# Shaping a minibinder against a Sphingomonas piscis response regulator

The target is a response regulator from Sphingomonas piscis, or possibly one domain of it. Its binding site combines a helical face, bearing hydrophobic and acidic side chains, with a neighboring loop.

Target sequence: MHALIIEDDWLIADLIQGGLSDLGYTSFDVARNEDEAVSLAEERCPELITADGRLTDGSGVGAVRSICENRQIPVVFITGDQTPIVKIVPDAIIVDKPFRTDDLKEAVGVALTKRITFRRLHGE

Starting binder, 66 residues: QSSKDKSKEERLEILLEQFEYLARRQYRRFKKKNGADTSIDYEEFFKKNGKLFSKYFLRLYYIWMN

Here is the predicted structure of the unmutated complex.
Amino acid sequence: MHALIIEDDWLIADLIQGGLSDLGYTSFDVARNEDEAVSLAEERCPELITADGRLTDGSGVGAVRSICENRQIPVVFITGDQTPIVKIVPDAIIVDKPFRTDDLKEAVGVALTKRITFRRLHGE
Amino acid sequence: QSSKDKSKEERLEILLEQFEYLARRQYRRFKKKNGADTSIDYEEFFKKNGKLFSKYFLRLYYIWMN
Repeated sequence: MHALIIEDDWLIADLIQGGLSDLGYTSFDVARNEDEAVSLAEERCPELITADGRLTDGSGVGAVRSICENRQIPVVFITGDQTPIVKIVPDAIIVDKPFRTDDLKEAVGVALTKRITFRRLHGE
Repeated sequence: QSSKDKSKEERLEILLEQFEYLARRQYRRFKKKNGADTSIDYEEFFKKNGKLFSKYFLRLYYIWMN
């Protein structure tokens, strides 16, 4: 399973990768800005995205919107301020910073469950 | 589900927990790279890399306490 981590701090990205590895993800791309995130997702479509709400150069929400324009990919936002995200994505799955590894794992489970429920309701 | 703003005390508790998690991940990587039979335990590994882990702690503190 392949995950895209959108986070400009390598230390935080490593903590996220650790939690996803515990869930069985074995392949990772790490993007530090919006352009990298879009490019990496085009090269290899992720099965999960974790996205910081703010990046030094750009927006994690903007990156997710571009990547998910025509694709339904489970997304977990990881942020110190959920307000800008919820205004754009009212049903966003959010992990507040600072986060525990277990909080991240739970959020990923919710995101994956939401995708399964959506598919059942729409006849997939 | 998102939570409300965390107190300074809760943020510090999370920081210490996640720093321990990060340090133990580095030890597991070290053991994987050098084979399962290395004689260095976690406590010794942590002490030998004390300067590196101090740097990691200060960066995590800067990010999450400010």

The helical face runs from target Trp10 to Asp22, with Asp9 just before it. The loop carries target Lys97, Pro98, Phe99 and Arg100 and leads into Thr101. The binder covers these surfaces with two helices.

All structures and binding effects here are computed, and none has been tested experimentally. Replacements are always in the binder, and each variant is built on and compared with the current lead, the best design so far.

## The first helix and the target's loop

Given Ser2Lys + Lys6Met + Ile14Gln, the model expects diminished binding. In the starting design, Ser2 only grazes the target, Lys6 rests on target Pro98, and Ile14 lies across target Pro98, Phe99 and Arg100. The variant cannot be placed reliably. A polar glutamine may suit that largely nonpolar patch poorly, though its effect is not isolated.

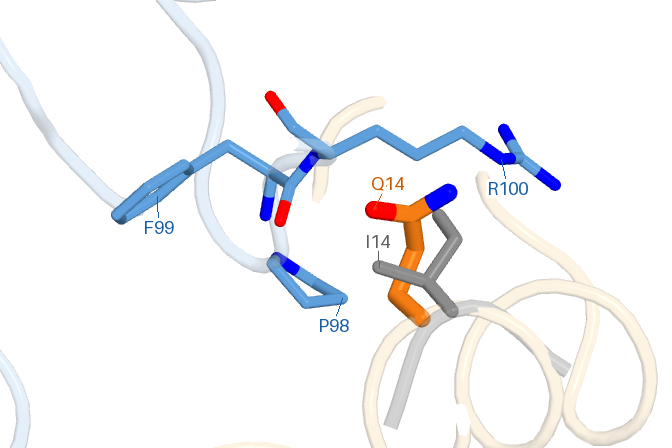
Ile14Gln near target Pro98, Phe99 and Arg100, with the variant overlaid on the earlier pose, the old side chain gray, the new one orange and target residues blue. These views use one predicted model apiece and draw its polar contacts as dashes; only those that persist from model to model count as bonds in the text.

With Ile14Tyr + Glu17Gln, the predicted hold on the target is looser. Tyrosine adds bulk against the target's loop, while glutamine removes the charge behind Glu17's salt bridge to target Arg100. No dependable pose emerges, and either change could be responsible.

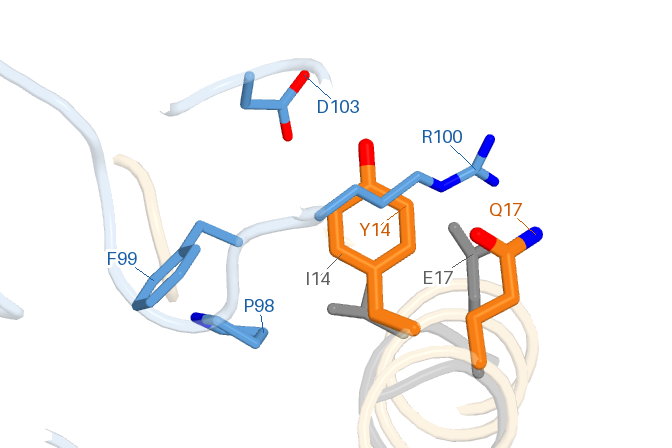
Ile14Tyr + Glu17Gln beside target Pro98, Phe99, Arg100 and Asp103.

Should Tyr21Phe be made, recognition of the target is predicted to improve. Removing the hydroxyl gives up hydrogen bonds to target Asp22 and the backbone of Gly18 and Gly19, but the ring stays against target Gly18 and Thr101. Binder Gln18 gains contact with target Leu15, and binder Arg25 hydrogen-bonds to the backbone of target Asp14. Glycine leaves room for a flat ring, and the hydroxyl's bonds may not have repaid the cost of shedding water. This variant becomes the current lead.

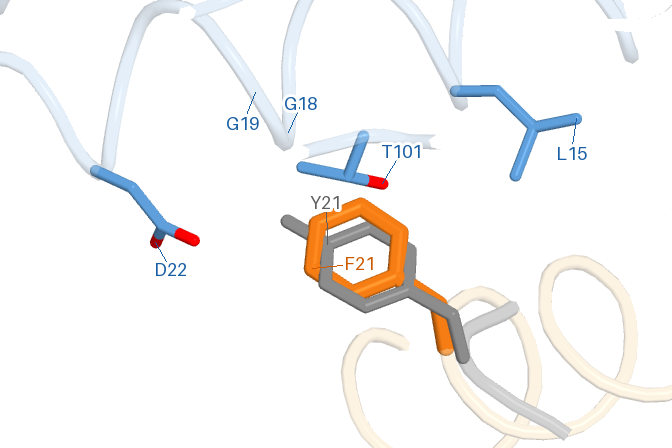
Tyr21Phe among target Leu15, Gly18, Gly19, Asp22 and Thr101.

Given Gln18Glu + Ala36Gly, the model expects greatly diminished binding. Gln18 touches target Leu15 and Arg100 and hydrogen-bonds to Thr101, whereas Ala36 has no steady contact. The variant's placement is uncertain, but burying a negative charge beside target Leu15 is a plausible cost.

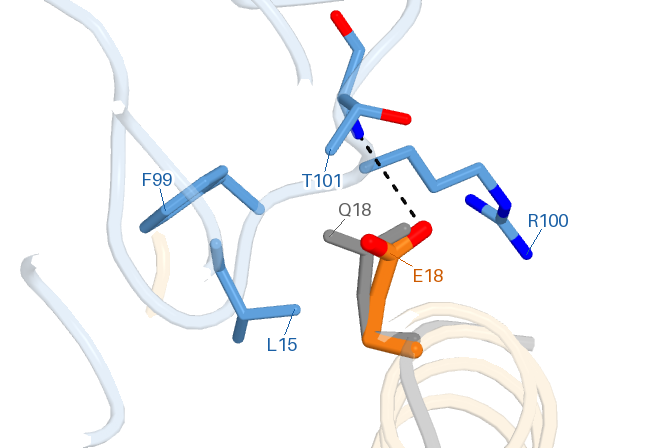
Gln18Glu with target Leu15, Phe99, Arg100 and Thr101.

With Glu17Asn + Gln18Glu + Arg59Thr, the computed hold is much looser. Glutamate again occupies position 18, and the binder also loses the charges that paired Glu17 with target Arg100 and Arg59 with target Asp9. The model finds no convincing arrangement, and these effects cannot be separated.

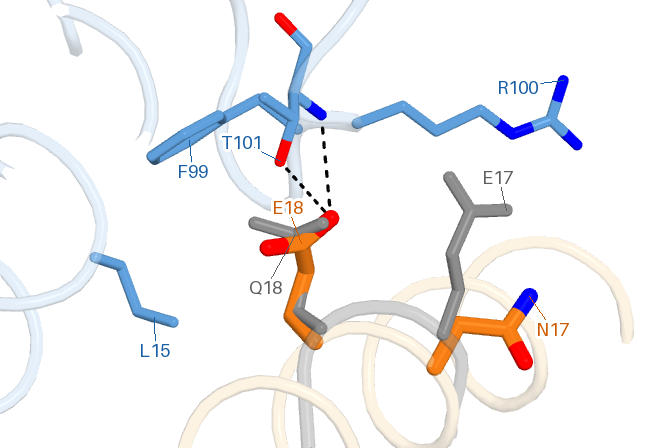
Gln18Glu + Glu17Asn near target Leu15, Phe99, Arg100 and Thr101.

Should Ser2Phe + Gln18Ala + Trp64Phe be made, predicted recognition improves. Phe2 gains a backbone hydrogen bond to target Asp96. Ala18 keeps contact with target Leu15 but gives up Arg100 and Thr101. On the second helix, Phe64 retains target Ile12 and Pro98 while releasing Leu15 and Phe99. Elsewhere, binder Glu13 pairs with target Arg100, and binder Phe21 reaches target Leu15. Smaller side chains at 18 and 64 may let the helices settle better, although no single replacement can take the credit. All three pass into the current lead.

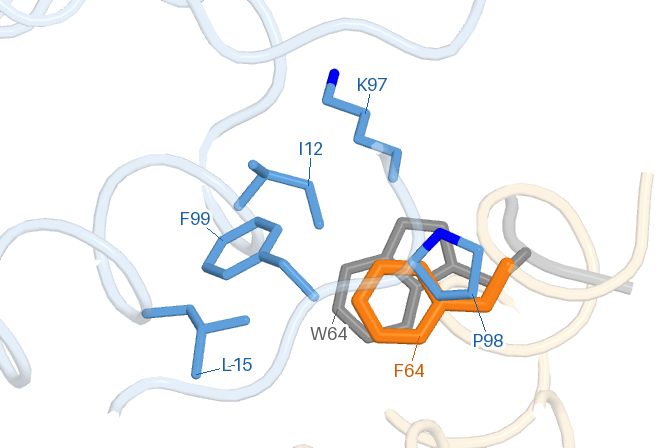
Trp64Phe among target Ile12, Leu15, Lys97, Pro98 and Phe99.

## Around target Asp14 and Arg100

Given Ile14Thr + Glu17Ala + Arg29Gly, expected binding falls sharply. Thr14 and Ala17 still touch the target's loop, but the salt bridges from binder Glu13 and Glu17 to target Arg100 vanish, as does that from Arg29 to target Asp14. Extra contacts from binder Ile63 and Phe64 apparently cannot compensate.

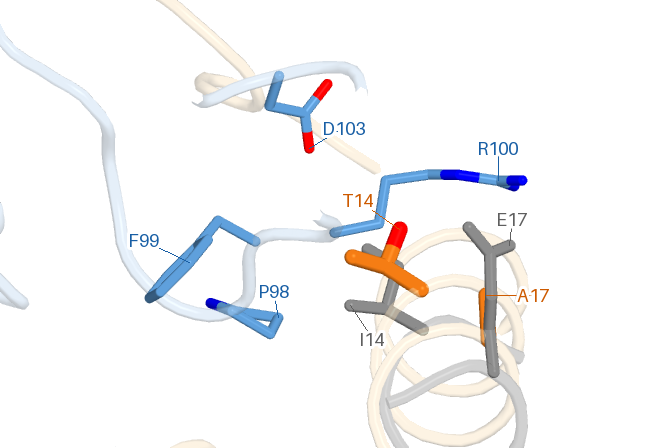
Ile14Thr + Glu17Ala beside target Pro98, Phe99, Arg100 and Asp103.

With Leu22His alone, the modeled hold is far looser. Leu22 nestles against target Leu11, Asp14 and Leu15, and the histidine variant has no trustworthy pose. A rigid, polar ring probably fits badly between the target's leucines.

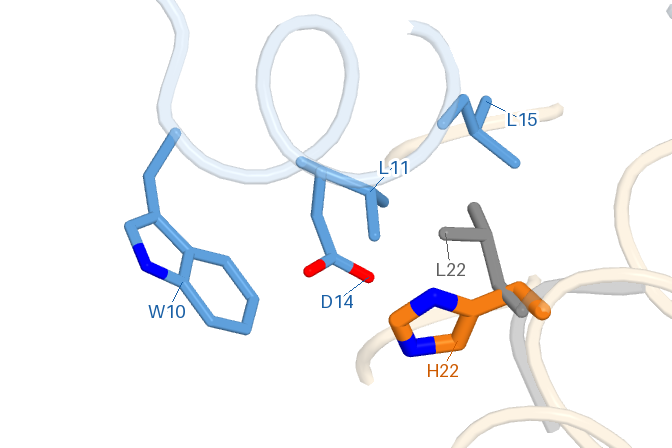
Leu22His with target Trp10, Leu11, Asp14 and Leu15.

Should Arg29Tyr be made, recognition is expected to deteriorate. The salt bridge to target Asp14 disappears and tyrosine finds no steady partner, although binder Arg59 gains contact with target Trp10. This single replacement suggests that the charge pair is worth keeping.

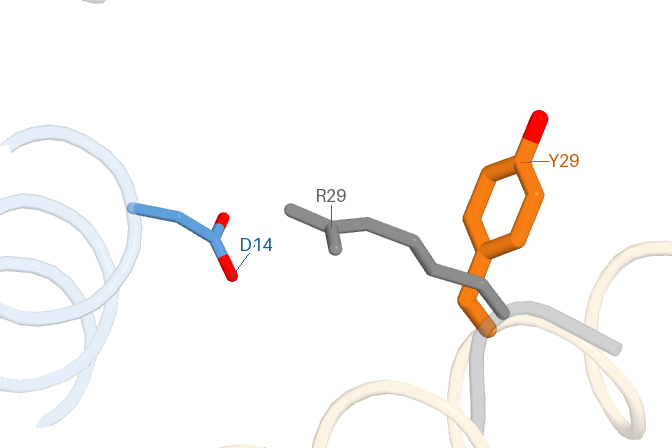
Arg29Tyr and target Asp14.

## Where both helices meet the target

Given Ile14Trp + Phe64Trp, the model expects much weaker binding. Trp14 touches the same loop residues as isoleucine did, and Trp64 adds target Leu15, Lys97 and Phe99. However, binder Glu13 loses target Arg100, and binder Leu60 loses target Leu11. The large rings may prop other parts of the interface apart, so a wider reach need not mean a better fit.

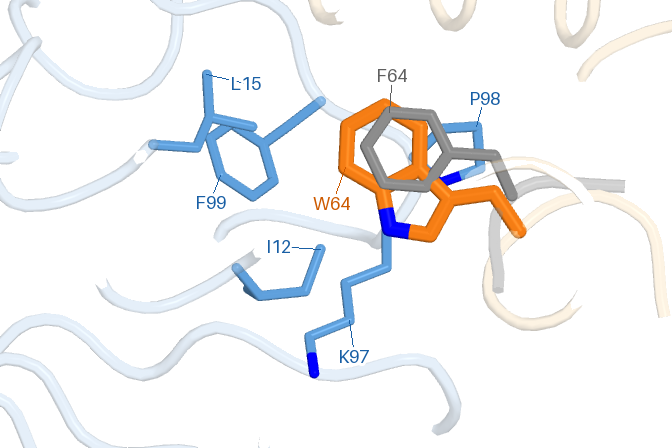
Phe64Trp among target Ile12, Leu15, Lys97, Pro98 and Phe99.

With Glu17Asp + Ile63Leu, the predicted hold is about the same. Leu63 preserves the contact with target Ile12, while the shorter Asp17 loses the salt bridge and only brushes target Arg100 and Thr101. A new backbone hydrogen bond from binder Ser3 to target Lys97, and contact between binder Phe21 and target Asp22, may offset that loss. Neither replacement is kept.

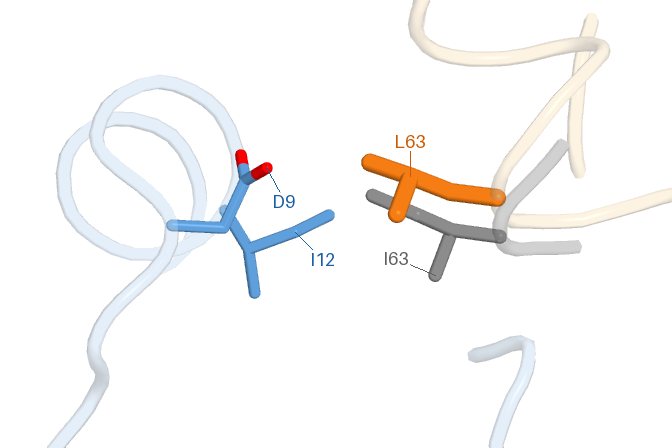
Ile63Leu beside target Asp9 and Ile12.

Should Gln1Glu + Ala18Asp + Leu22Glu be made, modeled recognition deteriorates severely. Gln1 hardly meets the target, but Ala18 and Leu22 both lie against target Leu15. No clear pose results, plausibly because carboxylates now face a hydrophobic patch next to the acidic target Asp14.

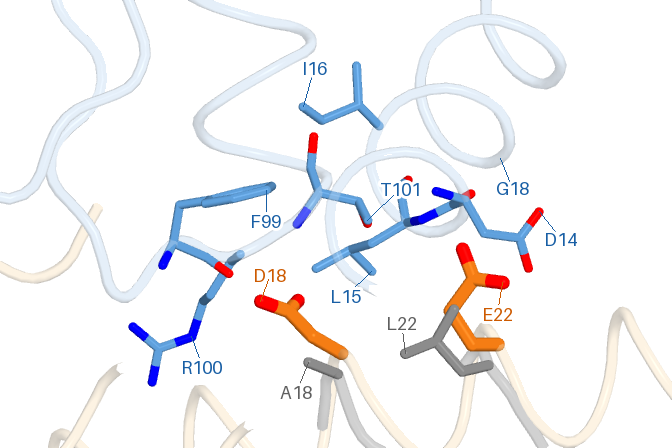
Leu22Glu + Ala18Asp, overlaid on the earlier pose, near target Asp14, Leu15, Phe99 and Thr101.

Given Arg29Tyr + Leu60Tyr, predicted binding is greatly diminished. The current lead uses Arg29 to pair with target Asp14 and Leu60 to cover target Leu11, and the new contacts are uncertain. Because Arg29Tyr alone does less harm, Leu60Tyr likely adds to the loss, perhaps through crowding.

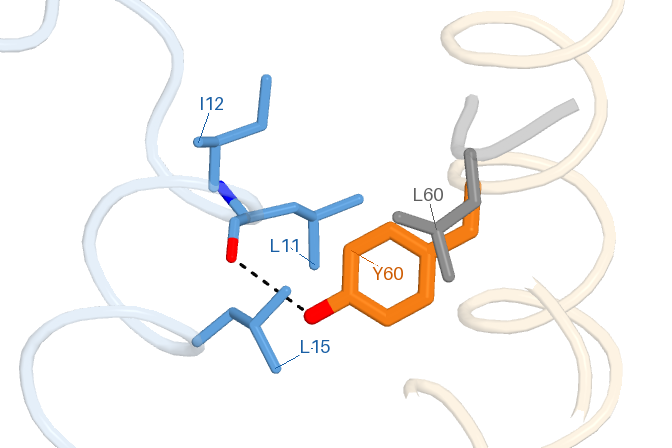
Leu60Tyr near target Leu11, Ile12 and Leu15.

With Phe21Ala + Arg25Lys + Leu60Met, the computed hold is much looser. Alanine removes the ring covering target Leu15, Gly18 and Thr101. Lysine shortens the side chain that pairs with target Asp14 and rests on Gly18, and methionine reshapes a partner of target Leu11. Losing the ring seems costly, but the variant cannot be positioned with confidence and the cause stays open.

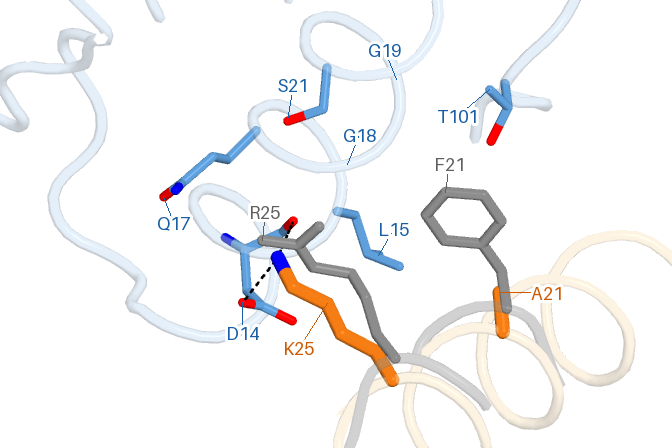
Arg25Lys + Phe21Ala near target Asp14, Leu15, Gly18 and Thr101.

Should Glu17Arg + Arg25Lys be made, recognition is predicted to deteriorate sharply. Arg17 puts a positive charge where glutamate paired with target Arg100, inviting repulsion. Lys25 keeps its charge but may not reproduce arginine's fit against target Asp14 and Gly18. Without a reliable pose, both explanations remain tentative.

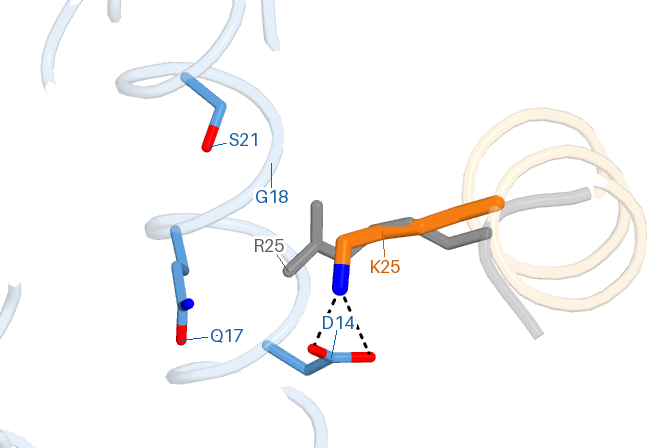
Arg25Lys with target Asp14, Gln17, Gly18 and Ser21.

Given Leu22Met + Leu60Tyr + Phe64Asn, the model expects far weaker binding. Together, the original side chains cover target Leu11, Ile12, Leu15 and Pro98. The variant settles into no clear position, which is consistent with disrupting this hydrophobic core in both shape and polarity.

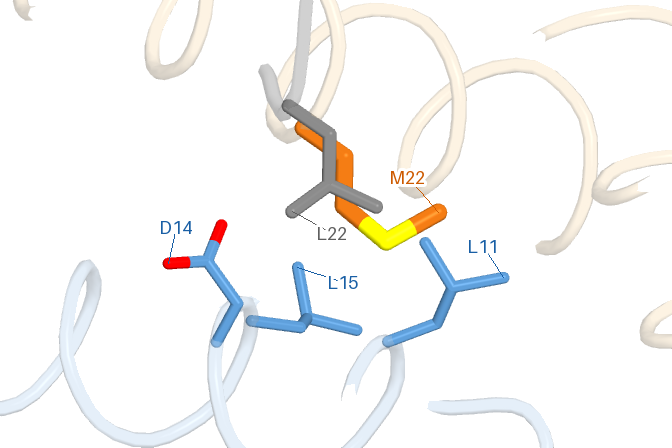
Leu22Met beside target Leu11, Asp14 and Leu15.

## The rim and the binder's N-terminus

With Phe2Tyr + Tyr56Trp, the predicted hold is tighter. Position 2 loses its backbone hydrogen bond to target Asp96 and merely skims target Gly80. Trp56 meets target Trp10 and Leu11, just as tyrosine did. Its broader ring may cover them better, but the contacts alone do not explain the gain. Both replacements enter the current lead.

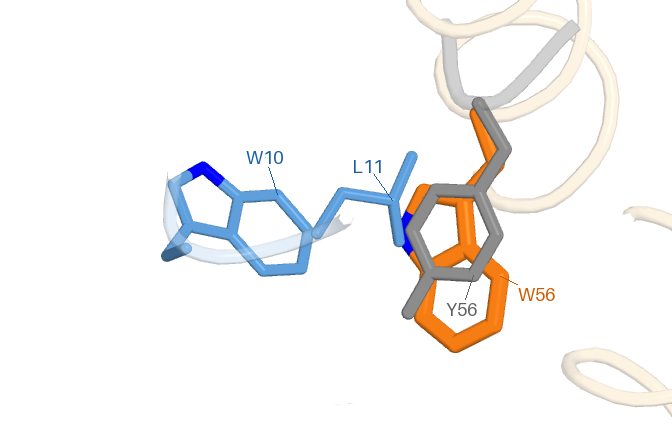
Tyr56Trp against target Trp10 and Leu11.

Should Tyr2Asn + Arg28Lys be made, recognition is expected to stay essentially unaltered. Position 2 trades a glancing contact with target Gly80 for one with target Asp96, and position 28 has no steady partner before or after. Both appear peripheral, and the current lead is retained.

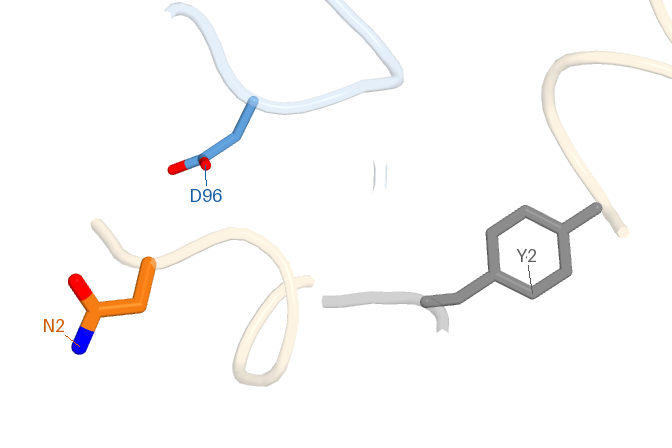
Tyr2Asn near target Asp96, with the old binder overlaid on the new pose.

## What this target asks of a binder

The best design carries Ser2Tyr + Gln18Ala + Tyr21Phe + Tyr56Trp + Trp64Phe. Its interface is modeled with confidence, and its predicted binding is far better than that of the starting design.

Final sequence: QYSKDKSKEERLEILLEAFEFLARRQYRRFKKKNGADTSIDYEEFFKKNGKLFSKWFLRLYYIFMN

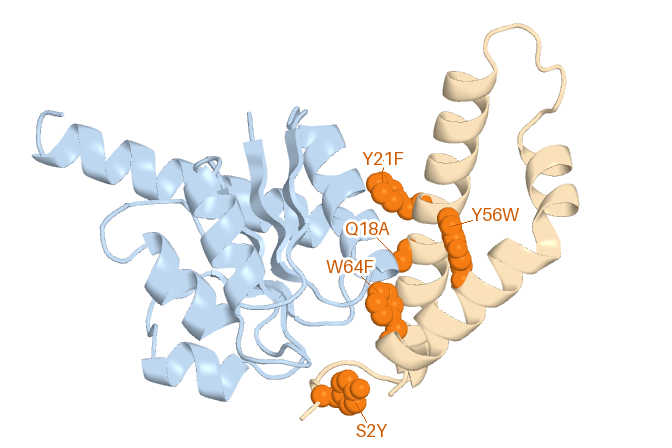
The whole final complex, with the target pale blue, the binder pale orange and side chains that differ from the start as orange spheres.

The predictions favor a closely fitted hydrophobic center. On the binder's first helix, that means Ile14 on target Pro98, Phe99 and Arg100, a small Ala18 and an aliphatic Leu22 against target Leu15, and a ring without a hydroxyl, Phe21, over target Gly18. On the second helix, they favor a broad aromatic Trp56 by target Trp10, Leu60 on target Leu11, an aliphatic residue at 63 on target Ile12, and Phe64 between target Ile12 and Pro98. Among these, only positions 21 and 22 are tested by single replacements.

Around that center, the predictions favor complementary charges: binder Glu13 and Glu17 for target Arg100, Arg25 and Arg29 for target Asp14, and Arg59 for target Asp9. They argue against acids at binder position 18, histidine or glutamate at 22, and loss of the arginine at 29. With less certainty, they also discourage polar or bulky residues at 14, a positive charge at 17 and tyrosine at 60.